The target is a tetratricopeptide (TPR) repeat protein from Quisquiliibacterium transsilvanicum.

Target sequence: MATMLGLPSMVSAVATNPNVKPNEWRLLPPHCMYVEGGPLRFKDPETTRRLWASDPAWTGMHHYCWAIVQEFRTFSAQVSRSHAEAVLRAAIQNLDYVIERSRPGFIYRADMFVRKARIQARLGQYLQAATTARQLIAESPELAEGYFALADVQIKAGRPDQARETLAKGDEAVKDAERFGTLKKQLDLR

Starting nanobody, numbered sequentially along the chain: EVQLVESGGGLVQPGGSLRLSCAASGFLIKIFIMAWFRQAPGKEREGVSGIWPVPDSTYYADSVKGRFTISSDNAKNTVYLQMNSLRPEDTAVYYCARAFIYYGGTLSRSQYDYWGKGTLVTVSS

In silico complex, binder last:
Amino acid sequence: MATMLGLPSMVSAVATNPNVKPNEWRLLPPHCMYVEGGPLRFKDPETTRRLWASDPAWTGMHHYCWAIVQEFRTFSAQVSRSHAEAVLRAAIQNLDYVIERSRPGFIYRADMFVRKARIQARLGQYLQAATTARQLIAESPELAEGYFALADVQIKAGRPDQARETLAKGDEAVKDAERFGTLKKQLDLR
Amino acid sequence: EVQLVESGGGLVQPGGSLRLSCAASGFLIKIFIMAWFRQAPGKEREGVSGIWPVPDSTYYADSVKGRFTISSDNAKNTVYLQMNSLRPEDTAVYYCARAFIYYGGTLSRSQYDYWGKGTLVTVSS
């Protein structure tokens, strides 16, 4: 009988480099051209220097881009469930890496949390996904993204009454009410 | 802070042309997706055209393909919309927008987190 691996690593897992393919770069956000390993990093060094100087998170931003491509790859019908789940766990490690190196107010930080919560929900990790969304709400209660992410997780977890309560809290706290209204339309809430 | 300022709107006859400009400040347009939306009286705001300034990819709503051209000047941090063969149904307030979240170049309004105040285009005989 095979012995279960019983001890989780206490060392930060090395985030997996997915080896972004040439045809995948055009599917990534434009800033990904300038991260570590990006195709314009050395071809447009003035832009690279300005971006990398603007926030310490830029030294790790390739992990954000890696997580994006990993998530995209899991939508192919040819990817098995077990392979998709392994790729999604690697994407979470990449997001954790770059989240840890970013600060509240960094322009990409909210999307890092939203993407992590979405991936956790796809793995059936609804409690962890809700915790991730709540961390964003606690950090930036005026941003629509945290309430949207939490409500989306609650819907997927079969808790639509909690999602309605979350959205009501967002209506009171979110600064950009029009953006929040637009995001709410994307939710499958009856 | 972050600003998007549209200009170039006005009154034009059917078949005429206008060029809209969107001057951005507080960020580099080349690392975002930029788009034009429009809102006619009594209608929802709709996507018109979008651009990835790097690697310079563009997309258009079916209703404007072949008539409108989006472009950017990264050195001036400005996005343009050249509107040709204008029709009365093109009458709207035109808004410049920046995408915060990337979802493959869609004209989905929810991806855009910063908006200009708009410039009015009126196409009338």

The structures shown are models, and the effect of each replacement is computed from interface scores, not measured by experiment.

The first design makes two replacements in the starting nanobody: Lys30 to Ser in the first binding loop (CDR1) and Arg109 to Asn in the third (CDR3). Together they are predicted to be very harmful. Lys30 pairs with the target's Asp44 and hydrogen-bonds to its Thr47, while Arg109 pairs with the target's Glu178. Ser30 keeps only slight contact with the target's Pro30, Tyr34 and Thr47, and Asn109 has no lasting partner. Nearby, Ser110 and Tyr112 also lose their hydrogen bonds to the target. Neither new side chain carries a charge, so the loss of both salt bridges probably contributes. The starting nanobody remains the best design so far.

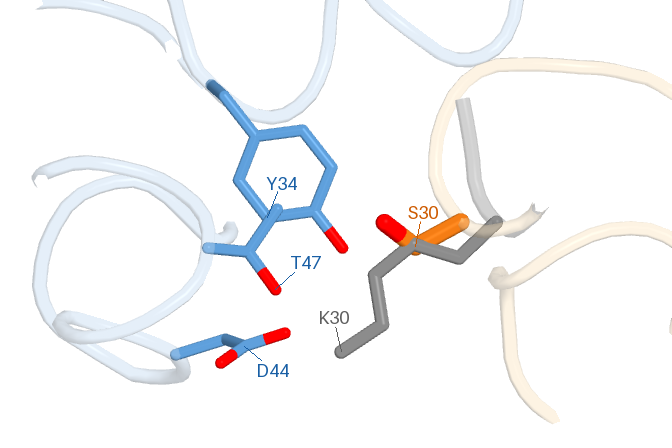
Lys30 to Ser in the binder, with the old side chain in gray, the new one in orange and the target's Tyr34, Asp44 and Thr47 in blue. In every panel, a dashed line is a polar contact in that particular model; the discussion ignores those that don't recur across predictions.

The next design combines Ile31 to Met in CDR1 with Tyr112 to Arg in CDR3. A large predicted loss follows. Ile31 sits against the target's His31, Tyr34 and Leu51, and the backbone of Tyr112 hydrogen-bonds to the target's Arg179. The model finds no reliable placement for the altered binder, so its new contacts can't be read and neither replacement can be singled out. The starting nanobody stays in place.

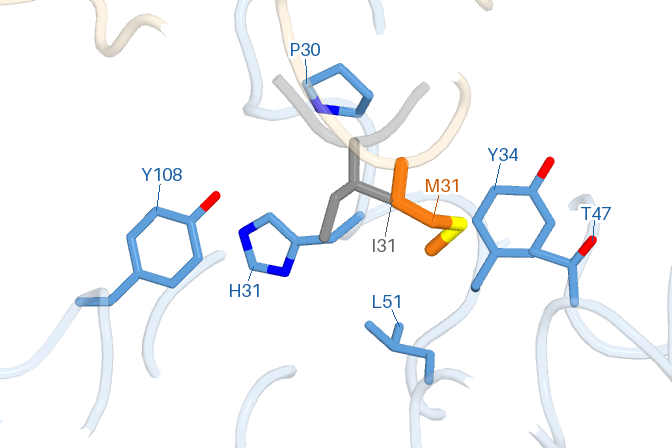
Ile31 to Met in the binder, near the target's His31, Tyr34 and Leu51.

Lys30 to Arg is now paired with Ser110 to Trp in CDR3. The modelled interface deteriorates, though less severely than in the two designs before. Arg30 keeps the salt bridge with the target's Asp44 but not the hydrogen bond to Thr47. Ser110 bonds to the target's Arg179 through its backbone and to Gln186; Trp110 has neither bond and only grazes Thr182 and Gln186. The bulk of Trp may fit poorly here, but the two effects aren't separated. Nothing is carried forward.

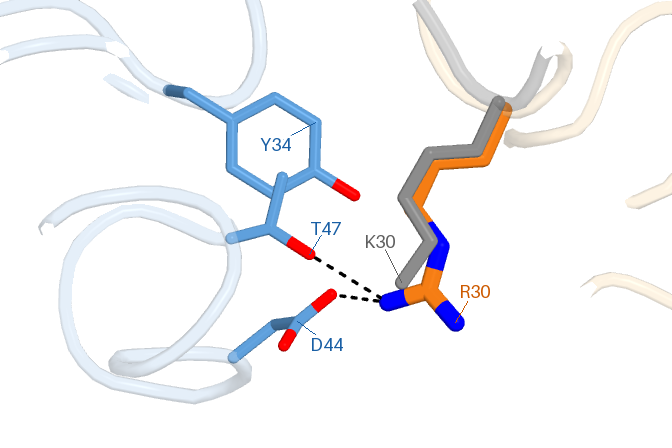
Lys30 to Arg in the binder, with the target's Tyr34, Asp44 and Thr47.

Three replacements come next: Lys30 to Tyr in CDR1, and Phe100 to Val and Tyr112 to Trp in CDR3. This design is predicted to be far worse than the best design so far. Lys30 supplies the charge facing the target's Asp44, Phe100 lies against Ile107 and Asp111, and Tyr112 provides its backbone bond to Arg179. Tyr30 can't replace that positive charge, a likely part of the problem. The model again gives no trustworthy placement, so the rest stays unexplained, and the starting nanobody is retained.

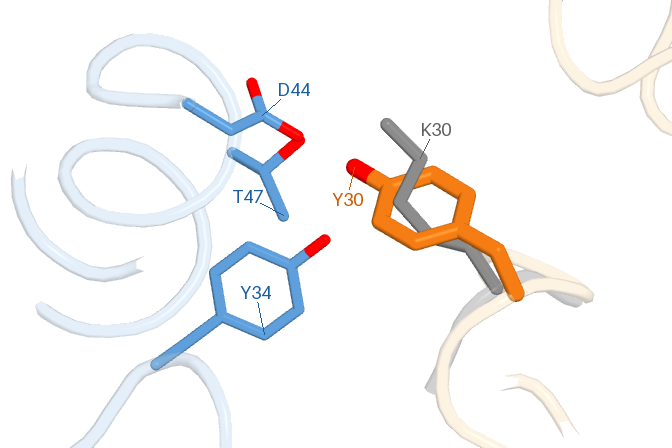
Lys30 to Tyr in the binder, laid onto the earlier design's pose, with the target's Tyr34, Asp44 and Thr47.

Another three-part design changes Pro55 to Tyr in the second binding loop (CDR2), and Phe100 to Lys and Arg109 to Pro in CDR3. It brings a clear predicted gain. Pro55 touches only the target's Met33; Tyr55 also reaches Trp25 and Arg26, with a hydrogen bond to the backbone of Trp25. Lys100 lies along Ile107 and Tyr108 and forms a salt bridge with Asp111, which the uncharged Phe could not. Pro109 gives up the salt bridge with Glu178 for a faint touch on Thr182, so the gain probably comes from elsewhere, though the three aren't tested apart. All three replacements are carried forward, and this becomes the best design so far.

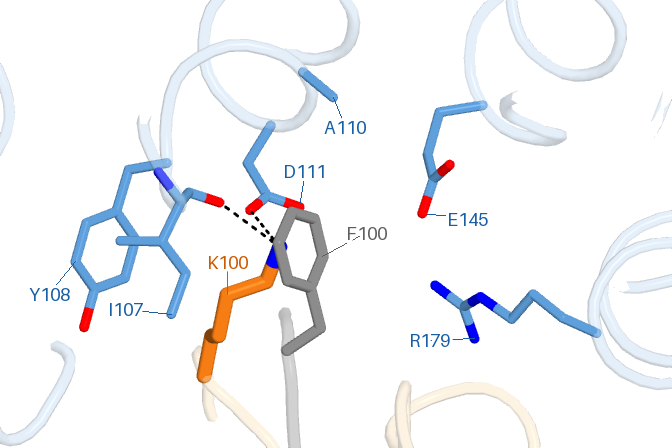
Phe100 to Lys in the binder, with the target's Ile107, Tyr108 and Asp111.

On that background, Ile31 changes to Leu and Tyr55 to Val. The pair is predicted to be very harmful. Leu31 still packs against the target's His31 and Tyr34, exchanging Leu51 for Thr47. Val55, however, loses the bond to Trp25 and most of Tyr55's packing, keeping a slight touch on Met33. Lys100, itself unchanged, also loses its contacts with Ile107, Tyr108 and Asp111. The smaller, nonpolar Val probably accounts for the loss at position 55, but not clearly for the whole result. Neither replacement is kept.

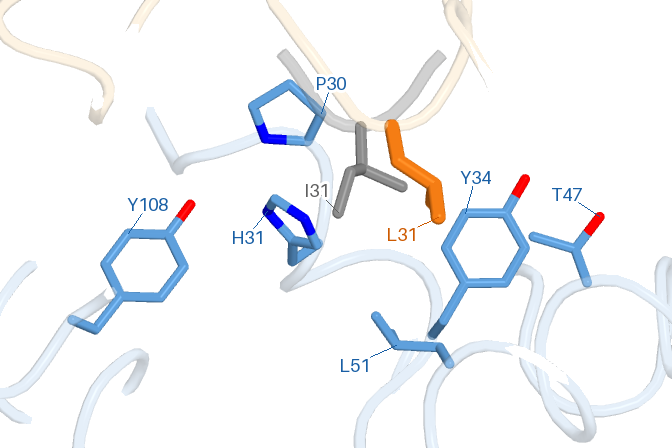
Ile31 to Leu in the binder, near the target's His31, Tyr34, Thr47 and Leu51.

Val54 to Ile in CDR2 is joined by Tyr112 to Phe and Asp113 to Glu at the end of CDR3. The modelled interface deteriorates sharply. Ile54 keeps Val54's contacts with the target's Pro30, Met33 and Tyr34 and adds Leu40. Phe112 loses the backbone bond to Arg179, while Glu113 gains a salt bridge with that same residue but sits near the target's Glu145, where like charges should repel. The contacts don't settle which change matters most, and the best design so far is unchanged.

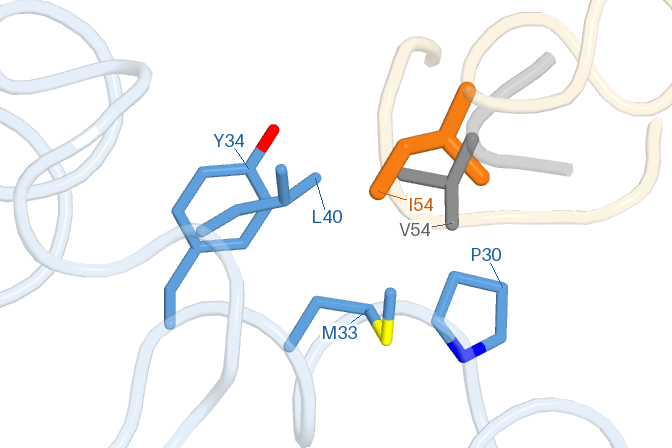
Val54 to Ile in the binder, with the target's Pro30, Met33, Tyr34 and Leu40.

The following design contains Ile31 to Phe, Val54 to Ala and Lys100 to Phe. Its predicted loss is large. Phe31 covers the target's His31, Tyr34, Thr47 and Leu51, so contact there is not lacking. Ala54, being smaller, reaches only Pro30, and Phe100 packs on Ile107 and Tyr108 without the salt bridge to Asp111. The loss of size at 54 and charge at 100 may both contribute. The previous best stands.

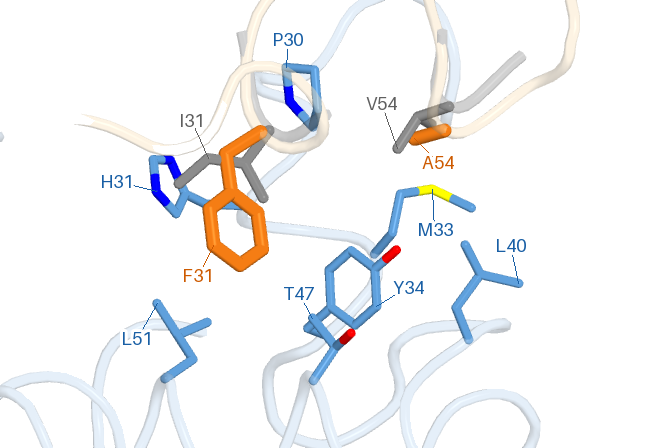
Ile31 to Phe and Val54 to Ala in the binder, with the target's Pro30, His31, Met33 and Tyr34.

Tyr112 to Trp and Asp113 to Asn are tried as a pair. They are predicted to be harmful. Tyr112's backbone bond to the target's Arg179 disappears, leaving Trp112 with a light touch on it. Asp113 only brushes Arg179 to begin with, and Asn113 has no steady contact. Asn also lacks the negative charge that suits Arg179, which may add to the loss. Neither is adopted.

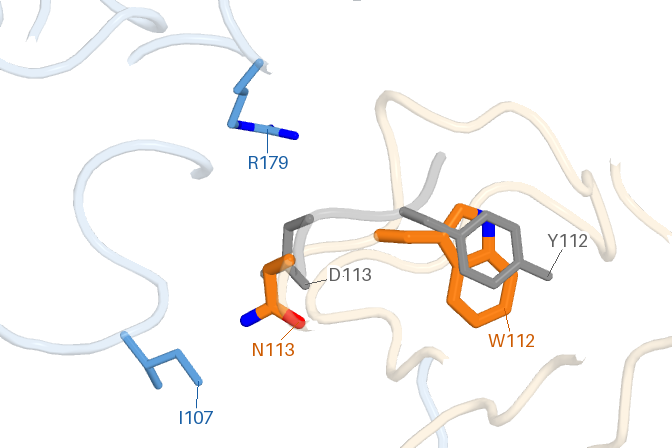
Tyr112 to Trp and Asp113 to Asn in the binder, with the target's Ile107 and Arg179.

Leu28 to Pro in CDR1, Val54 to Ile and Lys100 to Arg form the next design. It shows a severe predicted loss. Leu28 rests on the target's Arg50, Val54 on Pro30, Met33 and Tyr34, and Lys100 pairs with Asp111. Arg100 would preserve the positive charge, yet no dependable placement emerges for the altered binder. The contacts therefore can't explain the result, and the best design so far keeps its Leu, Val and Lys.

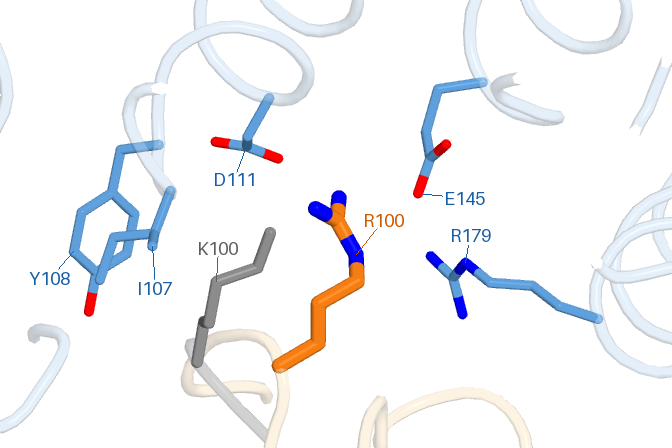
Lys100 to Arg in the binder, near the target's Ile107, Tyr108 and Asp111.

Three CDR3 replacements follow: Tyr102 to Ser, Tyr103 to Asp and Ser110 to Thr. They are predicted to be very harmful together. Tyr103 packs on and hydrogen-bonds to the target's Arg115; Asp103 has no steady contact. Ser102 makes only slight contacts, as Tyr102 did, while Thr110 moves its backbone bond from Arg179 to Gln186. The whole binder shifts, and Arg45 loses its salt bridge with Glu178. Losing the large aromatic side chain at 103 probably matters, but the shift blurs the cause. None is retained.

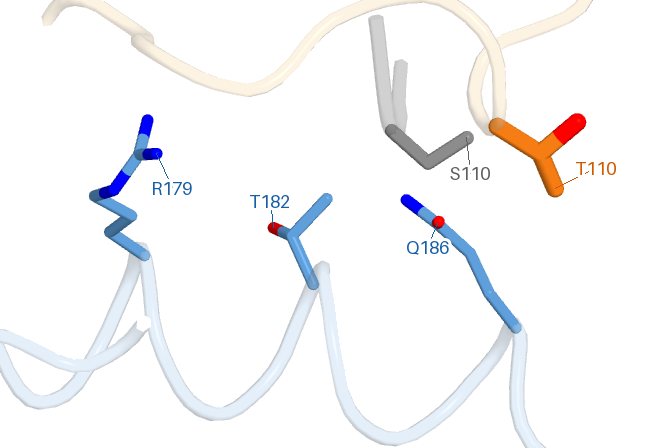
Ser110 to Thr in the binder, with the target's Arg179, Thr182 and Gln186.

Lys100 to His is combined with Tyr103 to Gln. The modelled interface deteriorates. His100 turns to the target's Arg179 and abandons Ile107, Tyr108 and the salt bridge with Asp111. Gln103 loses Tyr103's contacts with Arg115. His is usually a weaker source of positive charge than Lys, a plausible part of the loss. The best design so far is still the one with Tyr55, Lys100 and Pro109.

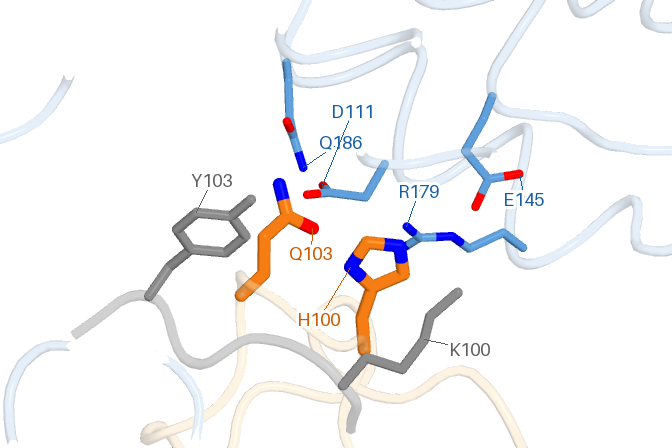
Lys100 to His and Tyr103 to Gln, with the old binder laid onto the new pose and the target's Asp111, Arg179 and Gln186.

Tyr112 to Arg now appears with Asp113 to Asn. A large loss is predicted. Arg112 forms a salt bridge with the target's Glu142 and packs on Leu143, but the backbone bond to Arg179 is gone. Asn113 has no steady contact, and Ile101 and Ser110 lose packing on Asp111 and Gln186. The new salt bridge evidently doesn't compensate in the model. Neither replacement goes forward.

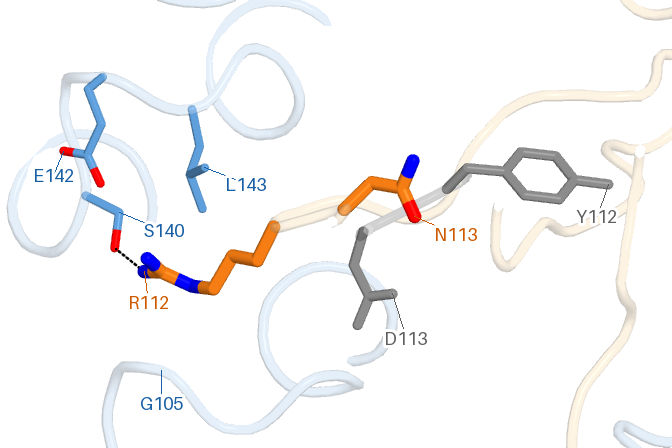
Tyr112 to Arg and Asp113 to Asn, with the old binder laid onto the new pose and the target's Glu142 and Leu143.

Ser57 to Asp in CDR2 is tested with Ser110 to Phe in CDR3. This pair is predicted to be helpful. Ser57 has no steady partner, whereas Asp57 forms a salt bridge with the target's Arg26, a natural match of opposite charges. Phe110 keeps the backbone bond to Arg179 and packs on both Leu183 and Gln186. Their shares of the gain aren't separated. Both join the best design so far.

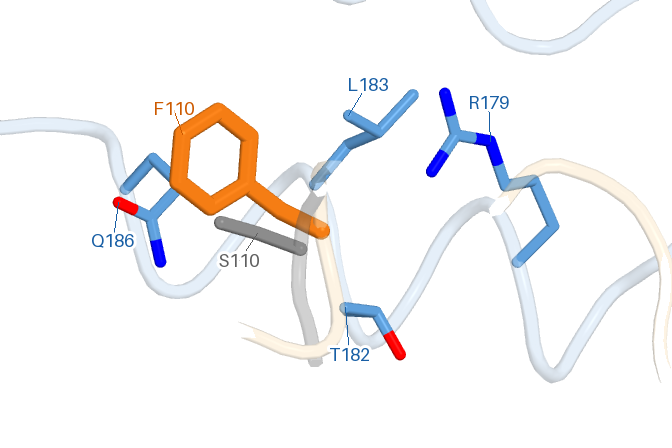
Ser110 to Phe in the binder, with the target's Arg179, Leu183 and Gln186.

Val54 to Ile and Tyr55 to Val are then combined with Phe110 back to Ser. The result is a predicted loss. Ile54 adds contact with the target's Leu40, but Val55 merely skims Arg26 and Met33 and lacks the bond to Trp25. Ser110 bonds to Gln186 but loses the packing on Leu183. Smaller side chains at 55 and 110 probably leave less surface covered. The previous residues remain.

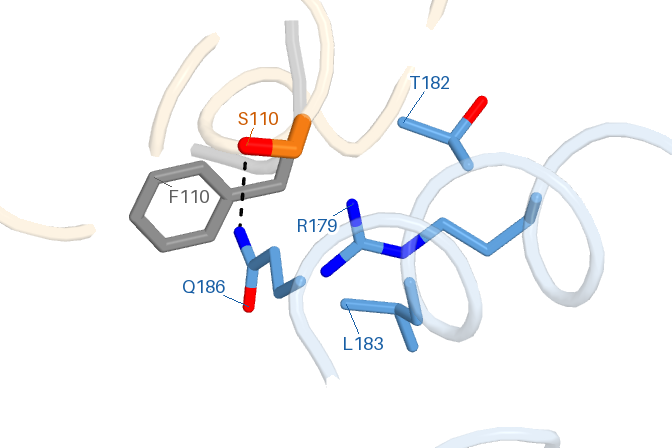
Phe110 to Ser in the binder, with the target's Arg179, Leu183 and Gln186.

Ile33 to Phe in CDR1 accompanies Tyr55 to Leu. Together they are predicted to be harmless, with no real change either way. Phe33 touches the target's Pro30 more lightly than Ile33 does. Leu55 drops the bond to Trp25 but still packs on Arg26 and Met33, perhaps because it remains a sizeable nonpolar side chain. Small gains elsewhere, including a bond from Lys100 to the backbone of Ile107, may balance the losses. Without an advantage, neither is carried forward.

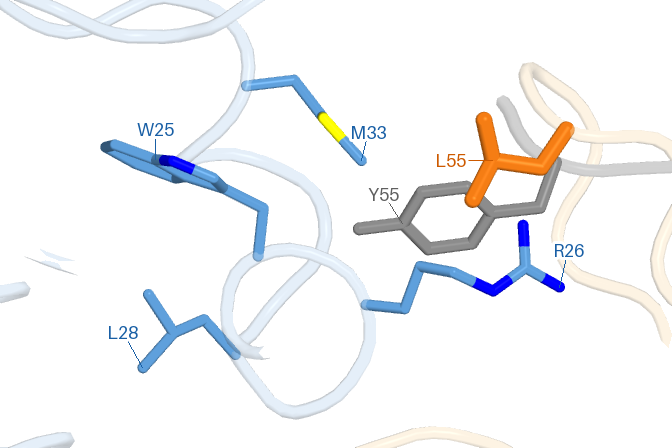
Tyr55 to Leu in the binder, with the target's Trp25, Arg26 and Met33.

Ile31 to Leu returns, this time with Trp52 to Arg in CDR2. The modelled interface improves. Leu31 packs on the target's His31, Tyr34 and Thr47, and its backbone bonds to His31. Trp52 has no steady contact; Arg52 hydrogen-bonds to the backbone of Arg26, despite the like charge nearby. That polar reach may outweigh the repulsion, though the pair isn't split. Both replacements enter the best design so far.

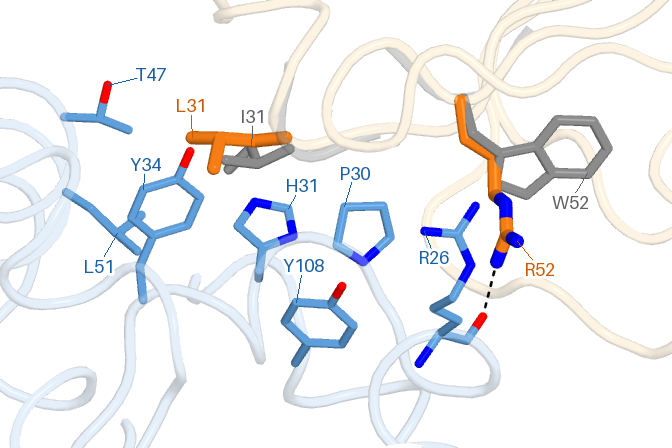
Ile31 to Leu and Trp52 to Arg in the binder, with the target's Arg26, His31, Tyr34 and Thr47.

Tyr55 to Val and Lys100 to Phe are made together on this version. They are predicted to be harmful. Val55 packs only on the target's Arg26, without Met33 or the bond to Trp25. Phe100 rests on Tyr108 but has no charge to offer Asp111, a likely contributor. Tyr55 and Lys100 stay.

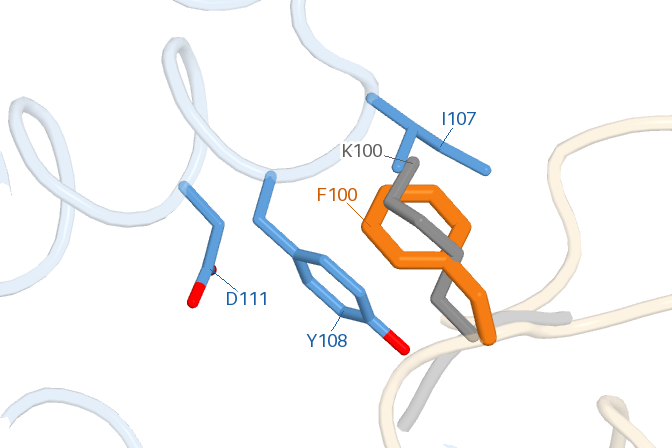
Lys100 to Phe in the binder, with the target's Ile107, Tyr108 and Asp111.

The best design overall is therefore the one carrying Leu31, Arg52, Tyr55, Asp57, Lys100, Pro109 and Phe110. It is predicted to be far better than the starting nanobody, and its interface is modelled with confidence.

Final nanobody: EVQLVESGGGLVQPGGSLRLSCAASGFLIKLFIMAWFRQAPGKEREGVSGIRPVYDDTYYADSVKGRFTISSDNAKNTVYLQMNSLRPEDTAVYYCARAKIYYGGTLSPFQYDYWGKGTLVTVSS

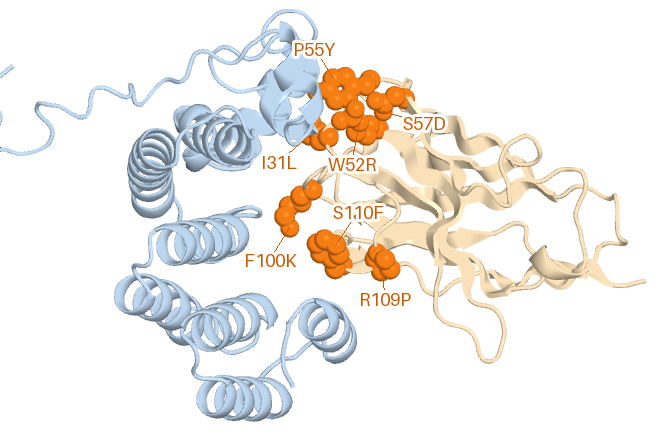
The whole final complex, with the target in pale blue, the binder in pale orange and the side chains that differ from the start as orange spheres.

For this target, the predictions favor a binder that matches charges around a nonpolar core. Position 30 calls for Lys, facing the target's Asp44 and Thr47; Arg keeps the charge but comes out worse in its one combination. Position 100 also favors Lys, opposite Asp111, and no design that replaces it improves. Asp57 and Arg52 both engage Arg26, while framework Arg45 pairs with Glu178. Position 31 suits a nonpolar side chain: Leu appears in both a losing and a winning pair, so its own effect is uncertain. Val54 is best left alone on present evidence. Position 55 favors Tyr, tolerates Leu in one pairing, and has Val only in losing designs. Phe110 adds nonpolar contact, whereas Trp at that position loses the bond to Arg179. Tyr103 and Tyr112 are worth keeping, since every design that changes either is predicted to be worse, always alongside other replacements. The main things to avoid are removing the charges at 30 and 100, shrinking the side chain at 55, and assuming that a new salt bridge, such as those of Arg112 or Glu113, will repay contacts lost around it.